Nanobody replacements at a charged face of an OB domain

The site posed a problem of mixed chemistry: arginines, lysines and a glutamate lay beside exposed phenylalanines and aliphatic side chains, so a binder had to accommodate both charged and oily surface. The target was an OB domain-containing protein from Verrucomicrobiota, possibly one domain of a longer chain, and the binder was a nanobody. All structures and binding outcomes described here came from computation rather than experiment.

Target sequence: MPNAARQDKVTAVSANTLTDIRNIRLKKAEALRAAGLNPYPSRSQRTHYVKPILEDFTKFDGQQVTVAGRLMSWRKQGALAFGHVQDQTGRIQLFLRRQLVQPTDAAVGNVGYNELNLLDLGDFIEATGKVVKTERGEISVLVEHLRLLTKAIRRG

Starting nanobody: QVQLVESGGGLVQAGGSLRLSCAASGRTSSIAAVGWFRQAQGKEREFVATIGWRSGRTYYTNSVKGRFTISRDDATNTVYLQMNSLKPEDTAIYYCAAAEFDFIAKNVSVDEFDYWGQGTQVTVSS

Modelled complex:
């Protein structure tokens, strides 16, 4: 009897760790709905794959693109946020300025700057903005519109 | 963790010149860019010029192109703004600022700069 309860607690702790990760991501999906956003919209408006932009930066410099893929890194630093989106062809940096990112708007599916903390690694996202090269040499999208395509509930 | 000290401001007659200095100290290896901003009385702080910390690439607001030159002395970690052909509309407090993370010289905004000096007054009389 005591040994069975201890075995169950050990198993429950491992299952609770995985369940905790799922629950945190589910709560973010609920918070997105509370902000009027669909965490699982049905389609992307992608105009470009990542690799062609990286291979011919001079052609794309200053052009508006929409890229879509998995959020592979994410860092918010006050009025700036950085990330990478990866599609099947490559990975490109997203560069976000609070003043340039359009506010949250459920009608068009935009995720505003104040809602960026609801995104997680592995989420499928869409970013629209101009192609730039940063001072450190990173080919990036200077984001004007950010959309969540699919919230990643599983770690992945 | 970066400190910036401006100097070189003052009173000058229209058509004259001034050179502003911005001495950077502290964790200067992390700087991506240094910029000059200015604020005239009753106006918002506006971008004047930037220089990439390592690259030396420069960018200027249109109203100062051809008149102002931004430069850096690597040996002293000092950034200069040489201001020639000064006009009364150049009168402002000039601020030095440093961006620590990354930087894009397009649509430059005060929000991208992490460290600020106290400013130096430039007054251009007619």
């Amino acid at each position: 009897m005591p040994n069975a309860a201890r075995q169950d607690k050990v198993t429950a702790v491992s299952a609770n760790t995985l369940t905790d990760i799922r629950n945190i991501r589910l709560k973010k999906a609920e918070a997105l709905r509370a902000a009027g956003l669909n965490p699982y919209p049905s389609r992307s408006q992608r105009t470009h794959y990542v690799k062609p932009i990286l291979e011919d930066f001079t052609k794309f410099d200053g052009q508006q693109v929409t890229v879509a893929g998995r959020l592979m890194s994410w860092r918010k630093q006050g009025a700036l946020a950085f990330g990478h989106v990866q599609d099947q062809t490559g990975r490109i940096q997203l560069f976000l300025r609070r003043q340039l990112v359009q506010p949250t708007d459920a009608a068009v599916g935009n995720v505003g700057y104040n809602e960026l903390n609801l995104l997680d690694l592995g989420d499928f996202i869409e970013a629209t903005g101009k192609v730039v090269k940063t001072e450190r040499g990173e080919i990036s999208v200077l984001v004007e519109h950010l959309r969540l395509l699919t919230k990643a509930i599983r770690r992945g | 963790q970066v400190q910036l000290v401006e100097s070189g401001g003052g009173l000058v007659q229209a058509g004259g010149s001034l050179r502003l200095s911005c001495a950077a100290s502290g964790r200067t290896s992390s700087i991506a860019a240094v910029g000059w901003f200015r604020q005239a009385q009753g106006k918002e702080r506006e971008f004047v010029a930037t220089i990439g910390w390592r690259s030396g690439r420069t960018y200027y607001t249109n109203s100062v192109k051809g008149r102002f030159t931004i430069s850096r002395d690597d040996a002293t970690n000092t950034v200069y703004l040489q201001m020639n052909s000064l006009k009364p509309e150049d009168t402002a407090i000039y601020y030095c600022a440093a961006a620590e993370f990354d930087f894009i010289a397009k649509n430059v905004s005060v929000d991208e700069f992490d460290y600020w000096g106290q400013g130096t007054q430039v007054t251009v009389s007619s």

Residues were numbered sequentially along each chain, not by an antibody scheme. Most initial contacts came from the nanobody's CDR3 loop. Each mutant was compared with the parent sequence, the best design up to that point. Below, replaced residues always belong to the nanobody, and the residues they touched to the target.

The first mutant carried aspartate in place of both Lys106 and Asn107, CDR3 residues whose backbones hydrogen-bonded to Arg97. Predicted binding was much stronger, and this mutant became the parent sequence. Asp106 formed a salt bridge with Arg97, while Asp107 only grazed it. Trading positive for negative charge near an arginine probably helped, although the two replacements were not separated.

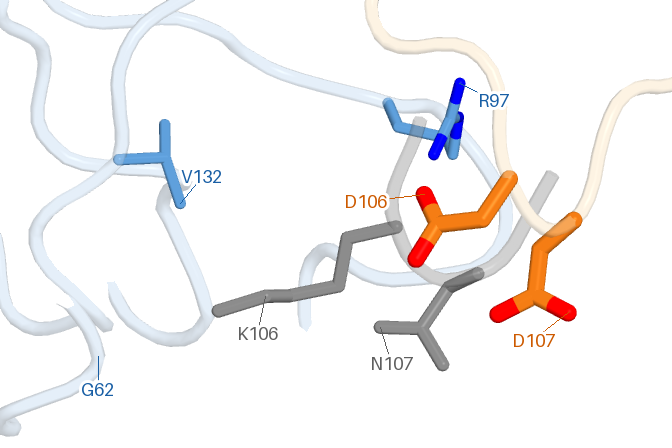
Aspartates at 106 and 107 near target Arg97 and Val132, with old side chains gray, new ones orange and target residues blue. Throughout, dashed lines are the polar contacts of just the one model drawn; the text goes by what most predictions agree on, which may be fewer bonds.

Next came phenylalanine in place of Asp102 and tryptophan in place of Glu112, both in CDR3. Asp102 had hydrogen-bonded to Gln93, Thr134 and the Arg136 backbone; Glu112 had lain against Leu80 and paired with Arg97. Predicted affinity decreased sharply. No reliable complex emerged, plausibly because bulky rings could not reproduce those polar interactions.

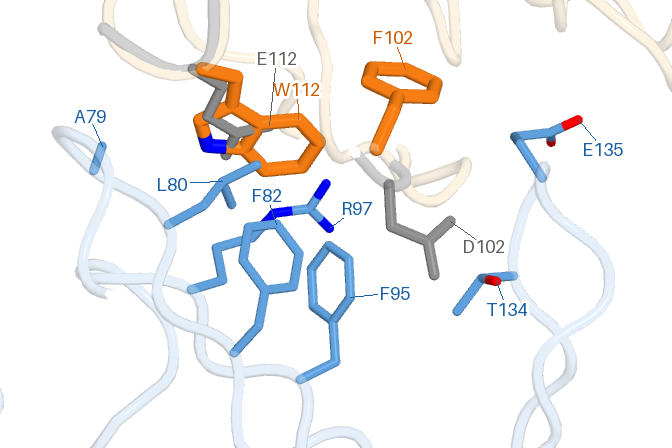
Phe102 and Trp112, overlaid on the parent pose, with target Leu80, Arg97 and Thr134.

Asparagine in place of Asp106 was combined with phenylalanine in place of CDR3 Asp111. The aspartates had formed salt bridges with Arg97 and Arg98, respectively. The mutant was predicted to bind far worse. Its position on the target was uncertain, and lost charge pairing or the added ring may have been responsible.

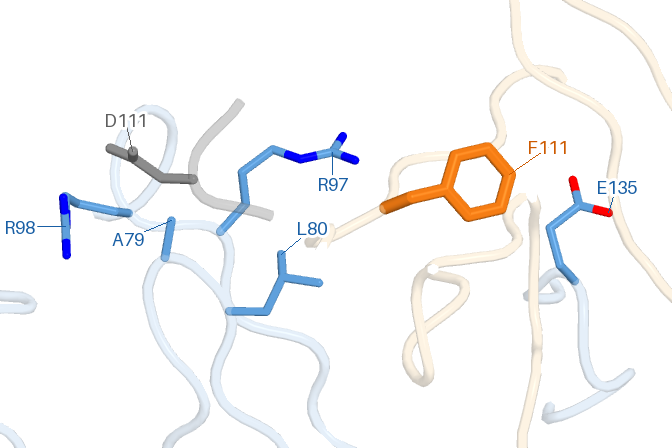
Phe111, overlaid on the parent pose, with target Ala79, Arg97 and Arg98.

Another mutant had valine in place of Phe103 and glycine in place of Asp106. In CDR3, Phe103 had rested on Glu135 and shared a backbone hydrogen bond with it, while Asp106 had paired with Arg97. Predicted binding was essentially unchanged, and the parent sequence was kept. Val103 preserved both Glu135 contacts, whereas Gly106 lost the salt bridge. Neither the ring nor that bridge appeared essential, which cast suspicion on Phe111 in the preceding mutant.

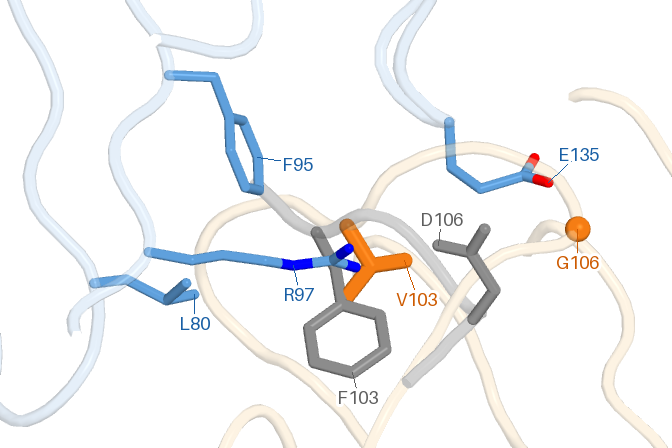
Val103 and Gly106 with target Phe95, Arg97 and Glu135.

Three adjacent CDR3 positions then received methionine in place of Phe101, serine in place of Asp102 and methionine in place of Phe103. Phe101 had packed against Arg75 and Phe82, and its neighbors had held the Thr134–Arg136 loop. The combination was computed to be highly unfavorable. It gave no dependable binding mode; serine may have been too short to maintain the aspartate's hydrogen bonds.

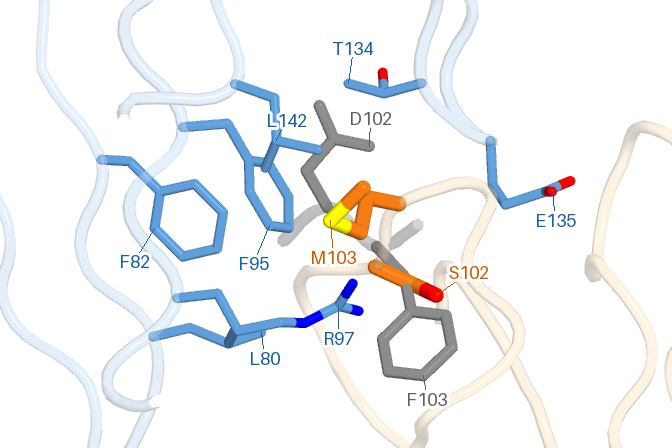
Ser102 and Met103, overlaid on the parent pose, with target Phe82, Thr134 and Glu135.

One mutant combined aspartate in place of CDR1 Ala32, leucine in place of CDR3 Ile104 and phenylalanine in place of Glu112. Ala32 had touched Arg136, Ile104 had nestled against Phe95, Thr134 and Leu142, and Glu112 had paired with Arg97. It was expected to be a much weaker binder. With no trustworthy pose, the cause was unresolved, though leucine's different branching might have fitted the hydrophobic patch poorly.

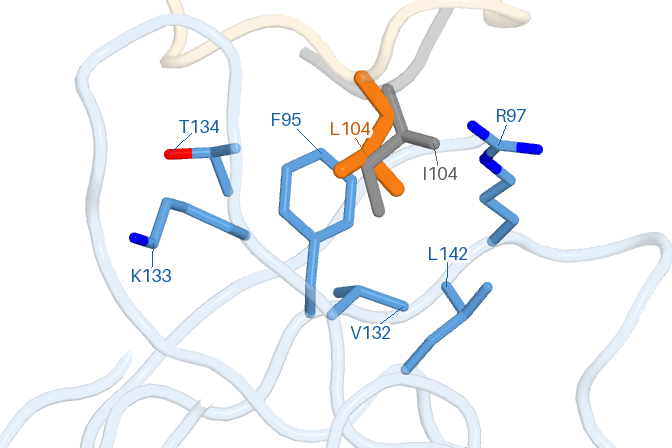
Leu104 with target Phe95, Val132, Thr134 and Leu142.

Leucine in place of Phe103, the Glu135 contact, accompanied tyrosine in place of CDR3 Asp114, which had hydrogen-bonded to Gln77. Predicted binding was far weaker. The nanobody could not be placed with confidence. Because position 103 had tolerated valine, Tyr114 was the likelier cause.

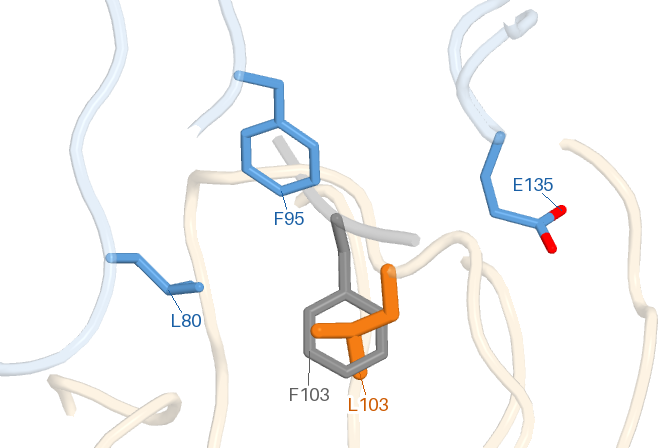
Leu103 with target Leu80, Phe95 and Glu135.

Glutamine in place of both Ile31 and Ala32 was tested with aspartate in place of Phe101. The CDR1 pair had bordered Arg136, Ile31 only marginally, and Phe101 had lain against Arg75 and Phe82. Predicted affinity decreased greatly. No convincing complex formed. The short aspartate may have surrendered the ring's packing without reaching Arg75, but the glutamines could also have contributed.

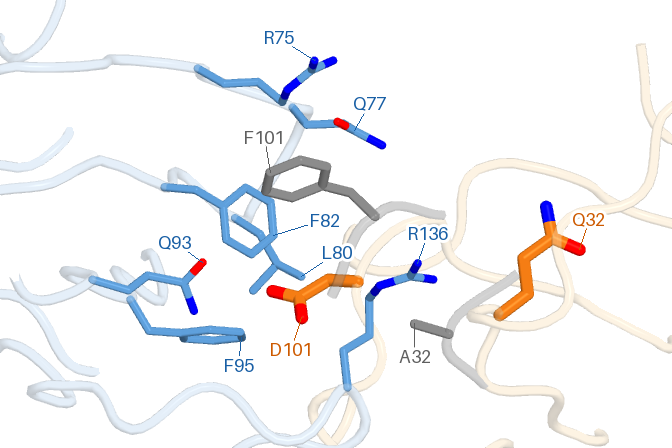
Asp101 and Gln32, overlaid on the parent pose, with target Arg75, Phe82 and Arg136.

Tyrosine in place of CDR2 Arg57, which had only brushed Glu135, was joined by glutamine in place of Glu112, a partner of Arg97. This pair was computed to be strongly unfavorable. The pose became unreliable, perhaps because each replacement removed a charge complementary to the nearby target surface.

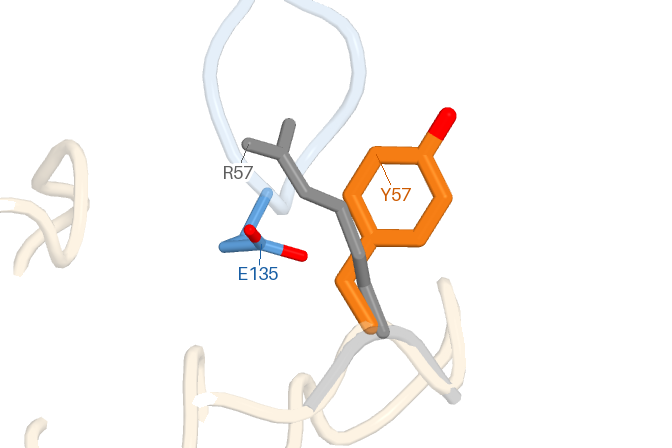
Tyr57, overlaid on the parent pose, with target Glu135.

A further mutant carried leucine in place of Phe101, asparagine in place of Asp102 and phenylalanine in place of Asp107. The old residues had, respectively, contacted Arg75 and Phe82, hydrogen-bonded to the Thr134–Arg136 loop, and skimmed Arg97. It was predicted to bind much worse. No clear pose resulted. Asparagine retained aspartate's shape, hinting that charge mattered at 102, although the other replacements confounded that reading.

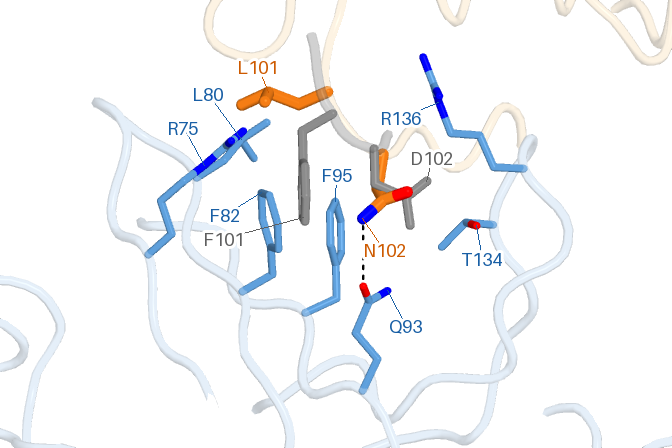
Leu101 and Asn102 with target Arg75, Phe82, Thr134 and Arg136.

Phenylalanine in place of both Ala32 and Glu112 came with valine in place of CDR3 Ala105. Ala32 had touched Arg136, Glu112 had contacted Leu80 and Arg97, and Ala105 had grazed Glu135. Predicted affinity stayed about level, so the parent sequence remained. In a shifted pose, Phe32 and Val105 leaned on Glu135, and Phe112 lay against Leu80, Phe95 and Arg97. Added packing may have offset the lost salt bridge, suggesting that Asp32 or Leu104, rather than Phe112, had caused the earlier decline.

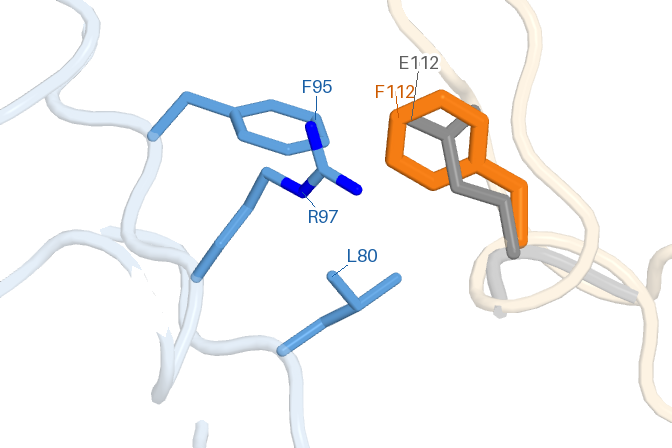
Phe112 with target Leu80, Phe95 and Arg97, the parent overlaid on the new pose.

Histidine in place of CDR2 Ser55, tyrosine in place of Asp102 and arginine in place of Asp114 altered hydrogen-bond partners of Glu135, Thr134 and Gln77, respectively. The mutant was expected to be a far weaker binder. It lacked a credible pose, possibly through crowding and added positive charge against a basic surface.

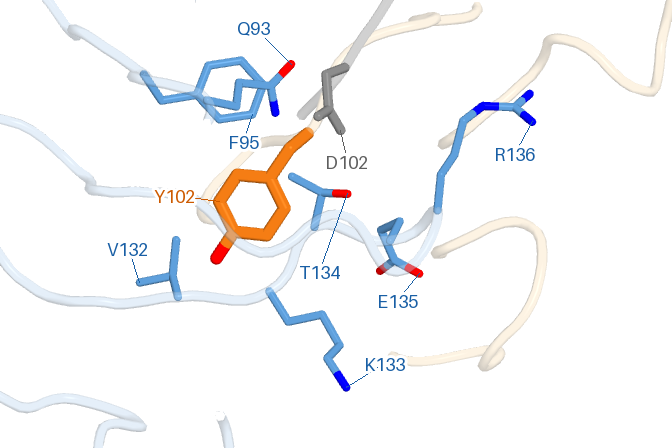
Tyr102 with target Gln93, Thr134, Glu135 and Arg136.

Phenylalanine in place of CDR1 Ser29, at the fringe of Arg136, was paired with glycine in place of Asp102, which had gripped the same target loop. Predicted binding was markedly weaker. Again no pose was dependable. Every mutant lacking Asp102 had fared this way, implicating its hydrogen bonds, though it was never replaced alone.

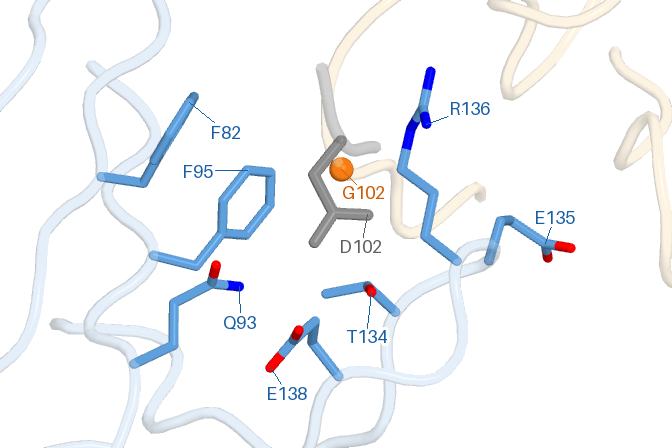
Gly102 with target Gln93, Thr134 and Arg136.

The next mutant had isoleucine in place of Ala32, glutamate in place of Phe101 and aspartate in place of Glu112. The old residues had contacted Arg136, Arg75 and Phe82, and Leu80 and Arg97, respectively. Predicted affinity increased, making this the parent sequence. Ile32 reached Glu135 as well as Arg136, and Asp112 kept the Arg97 salt bridge. Glu101 paired with Arg75 and hydrogen-bonded to Gln77 while still touching Phe82. Its extra methylene may have supplied reach that Asp101 lacked, but the gain belonged to the three replacements together.

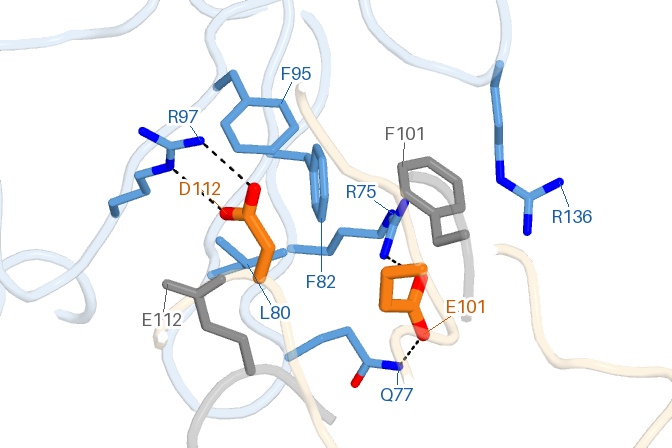
Glu101 and Asp112 with target Arg75, Gln77, Phe82 and Arg97.

Tyrosine in place of Phe103, valine in place of Ile104 and threonine in place of Ala105 followed. Phe103 had held Glu135, Ile104 had contacted Phe95, Val132 and Leu142, and Ala105 had scarcely reached Glu135. This mutant was predicted to bind better and became the parent sequence. Tyr103 retained the Glu135 contacts, and Val104 stayed against Phe95 and Val132. Thr105 hydrogen-bonded to the Lys133 backbone and packed against Thr134 and Glu135. Closer pairing with this target strand probably outweighed losses elsewhere, including a salt bridge from nanobody Asp107 to Arg97.

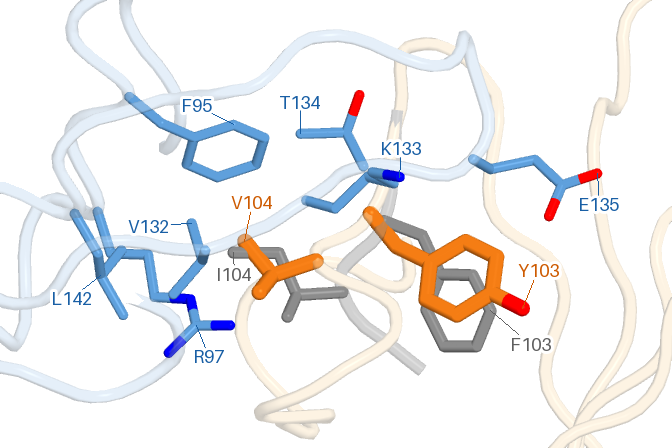
Tyr103 and Val104 with target Phe95, Val132 and Glu135.

Proline in place of CDR2 Gly52 was combined with glutamate in place of Asp111 and glutamine in place of Asp112. Gly52 had lain at the edge of Glu135, Asp111 had touched Arg97 and Gln99, and Asp112 had paired with Arg97. Predicted binding was much weaker. Glu111 gained a salt bridge to Arg97 as Gln112 lost one, and nanobody Ser55 and Arg57 lost their bonds to Glu135. The rigid proline may have distorted CDR2.

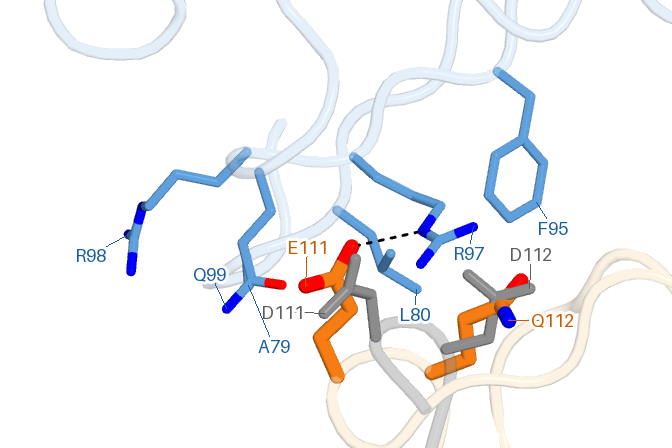
Glu111 and Gln112 with target Leu80, Phe95, Arg97 and Gln99.

The best design overall therefore carried Ile32, Glu101, Tyr103, Val104, Thr105, Asp106, Asp107 and Asp112. Its interface was modelled with confidence, and it was predicted to bind far better than the starting nanobody.

Final nanobody: QVQLVESGGGLVQAGGSLRLSCAASGRTSSIIAVGWFRQAQGKEREFVATIGWRSGRTYYTNSVKGRFTISRDDATNTVYLQMNSLKPEDTAIYYCAAAEEDYVTDDVSVDDFDYWGQGTQVTVSS

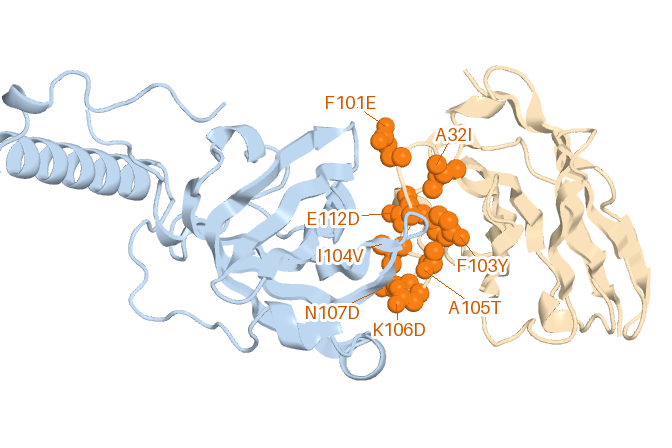
The final complex, with the target pale blue, the nanobody pale orange and replaced side chains as orange spheres.

The predictions favored an acidic CDR3 facing the target's basic residues: glutamate at 101 for Arg75, aspartate at 112 for Arg97, and aspartate at 107, which ended up paired with Lys130. They favored keeping Asp102 against the target's Thr134–Arg136 loop, a compact β-branched hydrophobe at 104 against Phe95 and Val132, and threonine at 105 beside the Lys133 backbone. Target Glu135 called for different partners, namely nanobody Ser55 and Arg57, with Ile32 and Tyr103 packed alongside. Positions 103 and 106 accepted some variety. Although replacements were always tested in groups, the predictions argued against removing Asp102, placing bulky residues at 114 or proline at 52, and giving up the charge at 112 without compensating packing.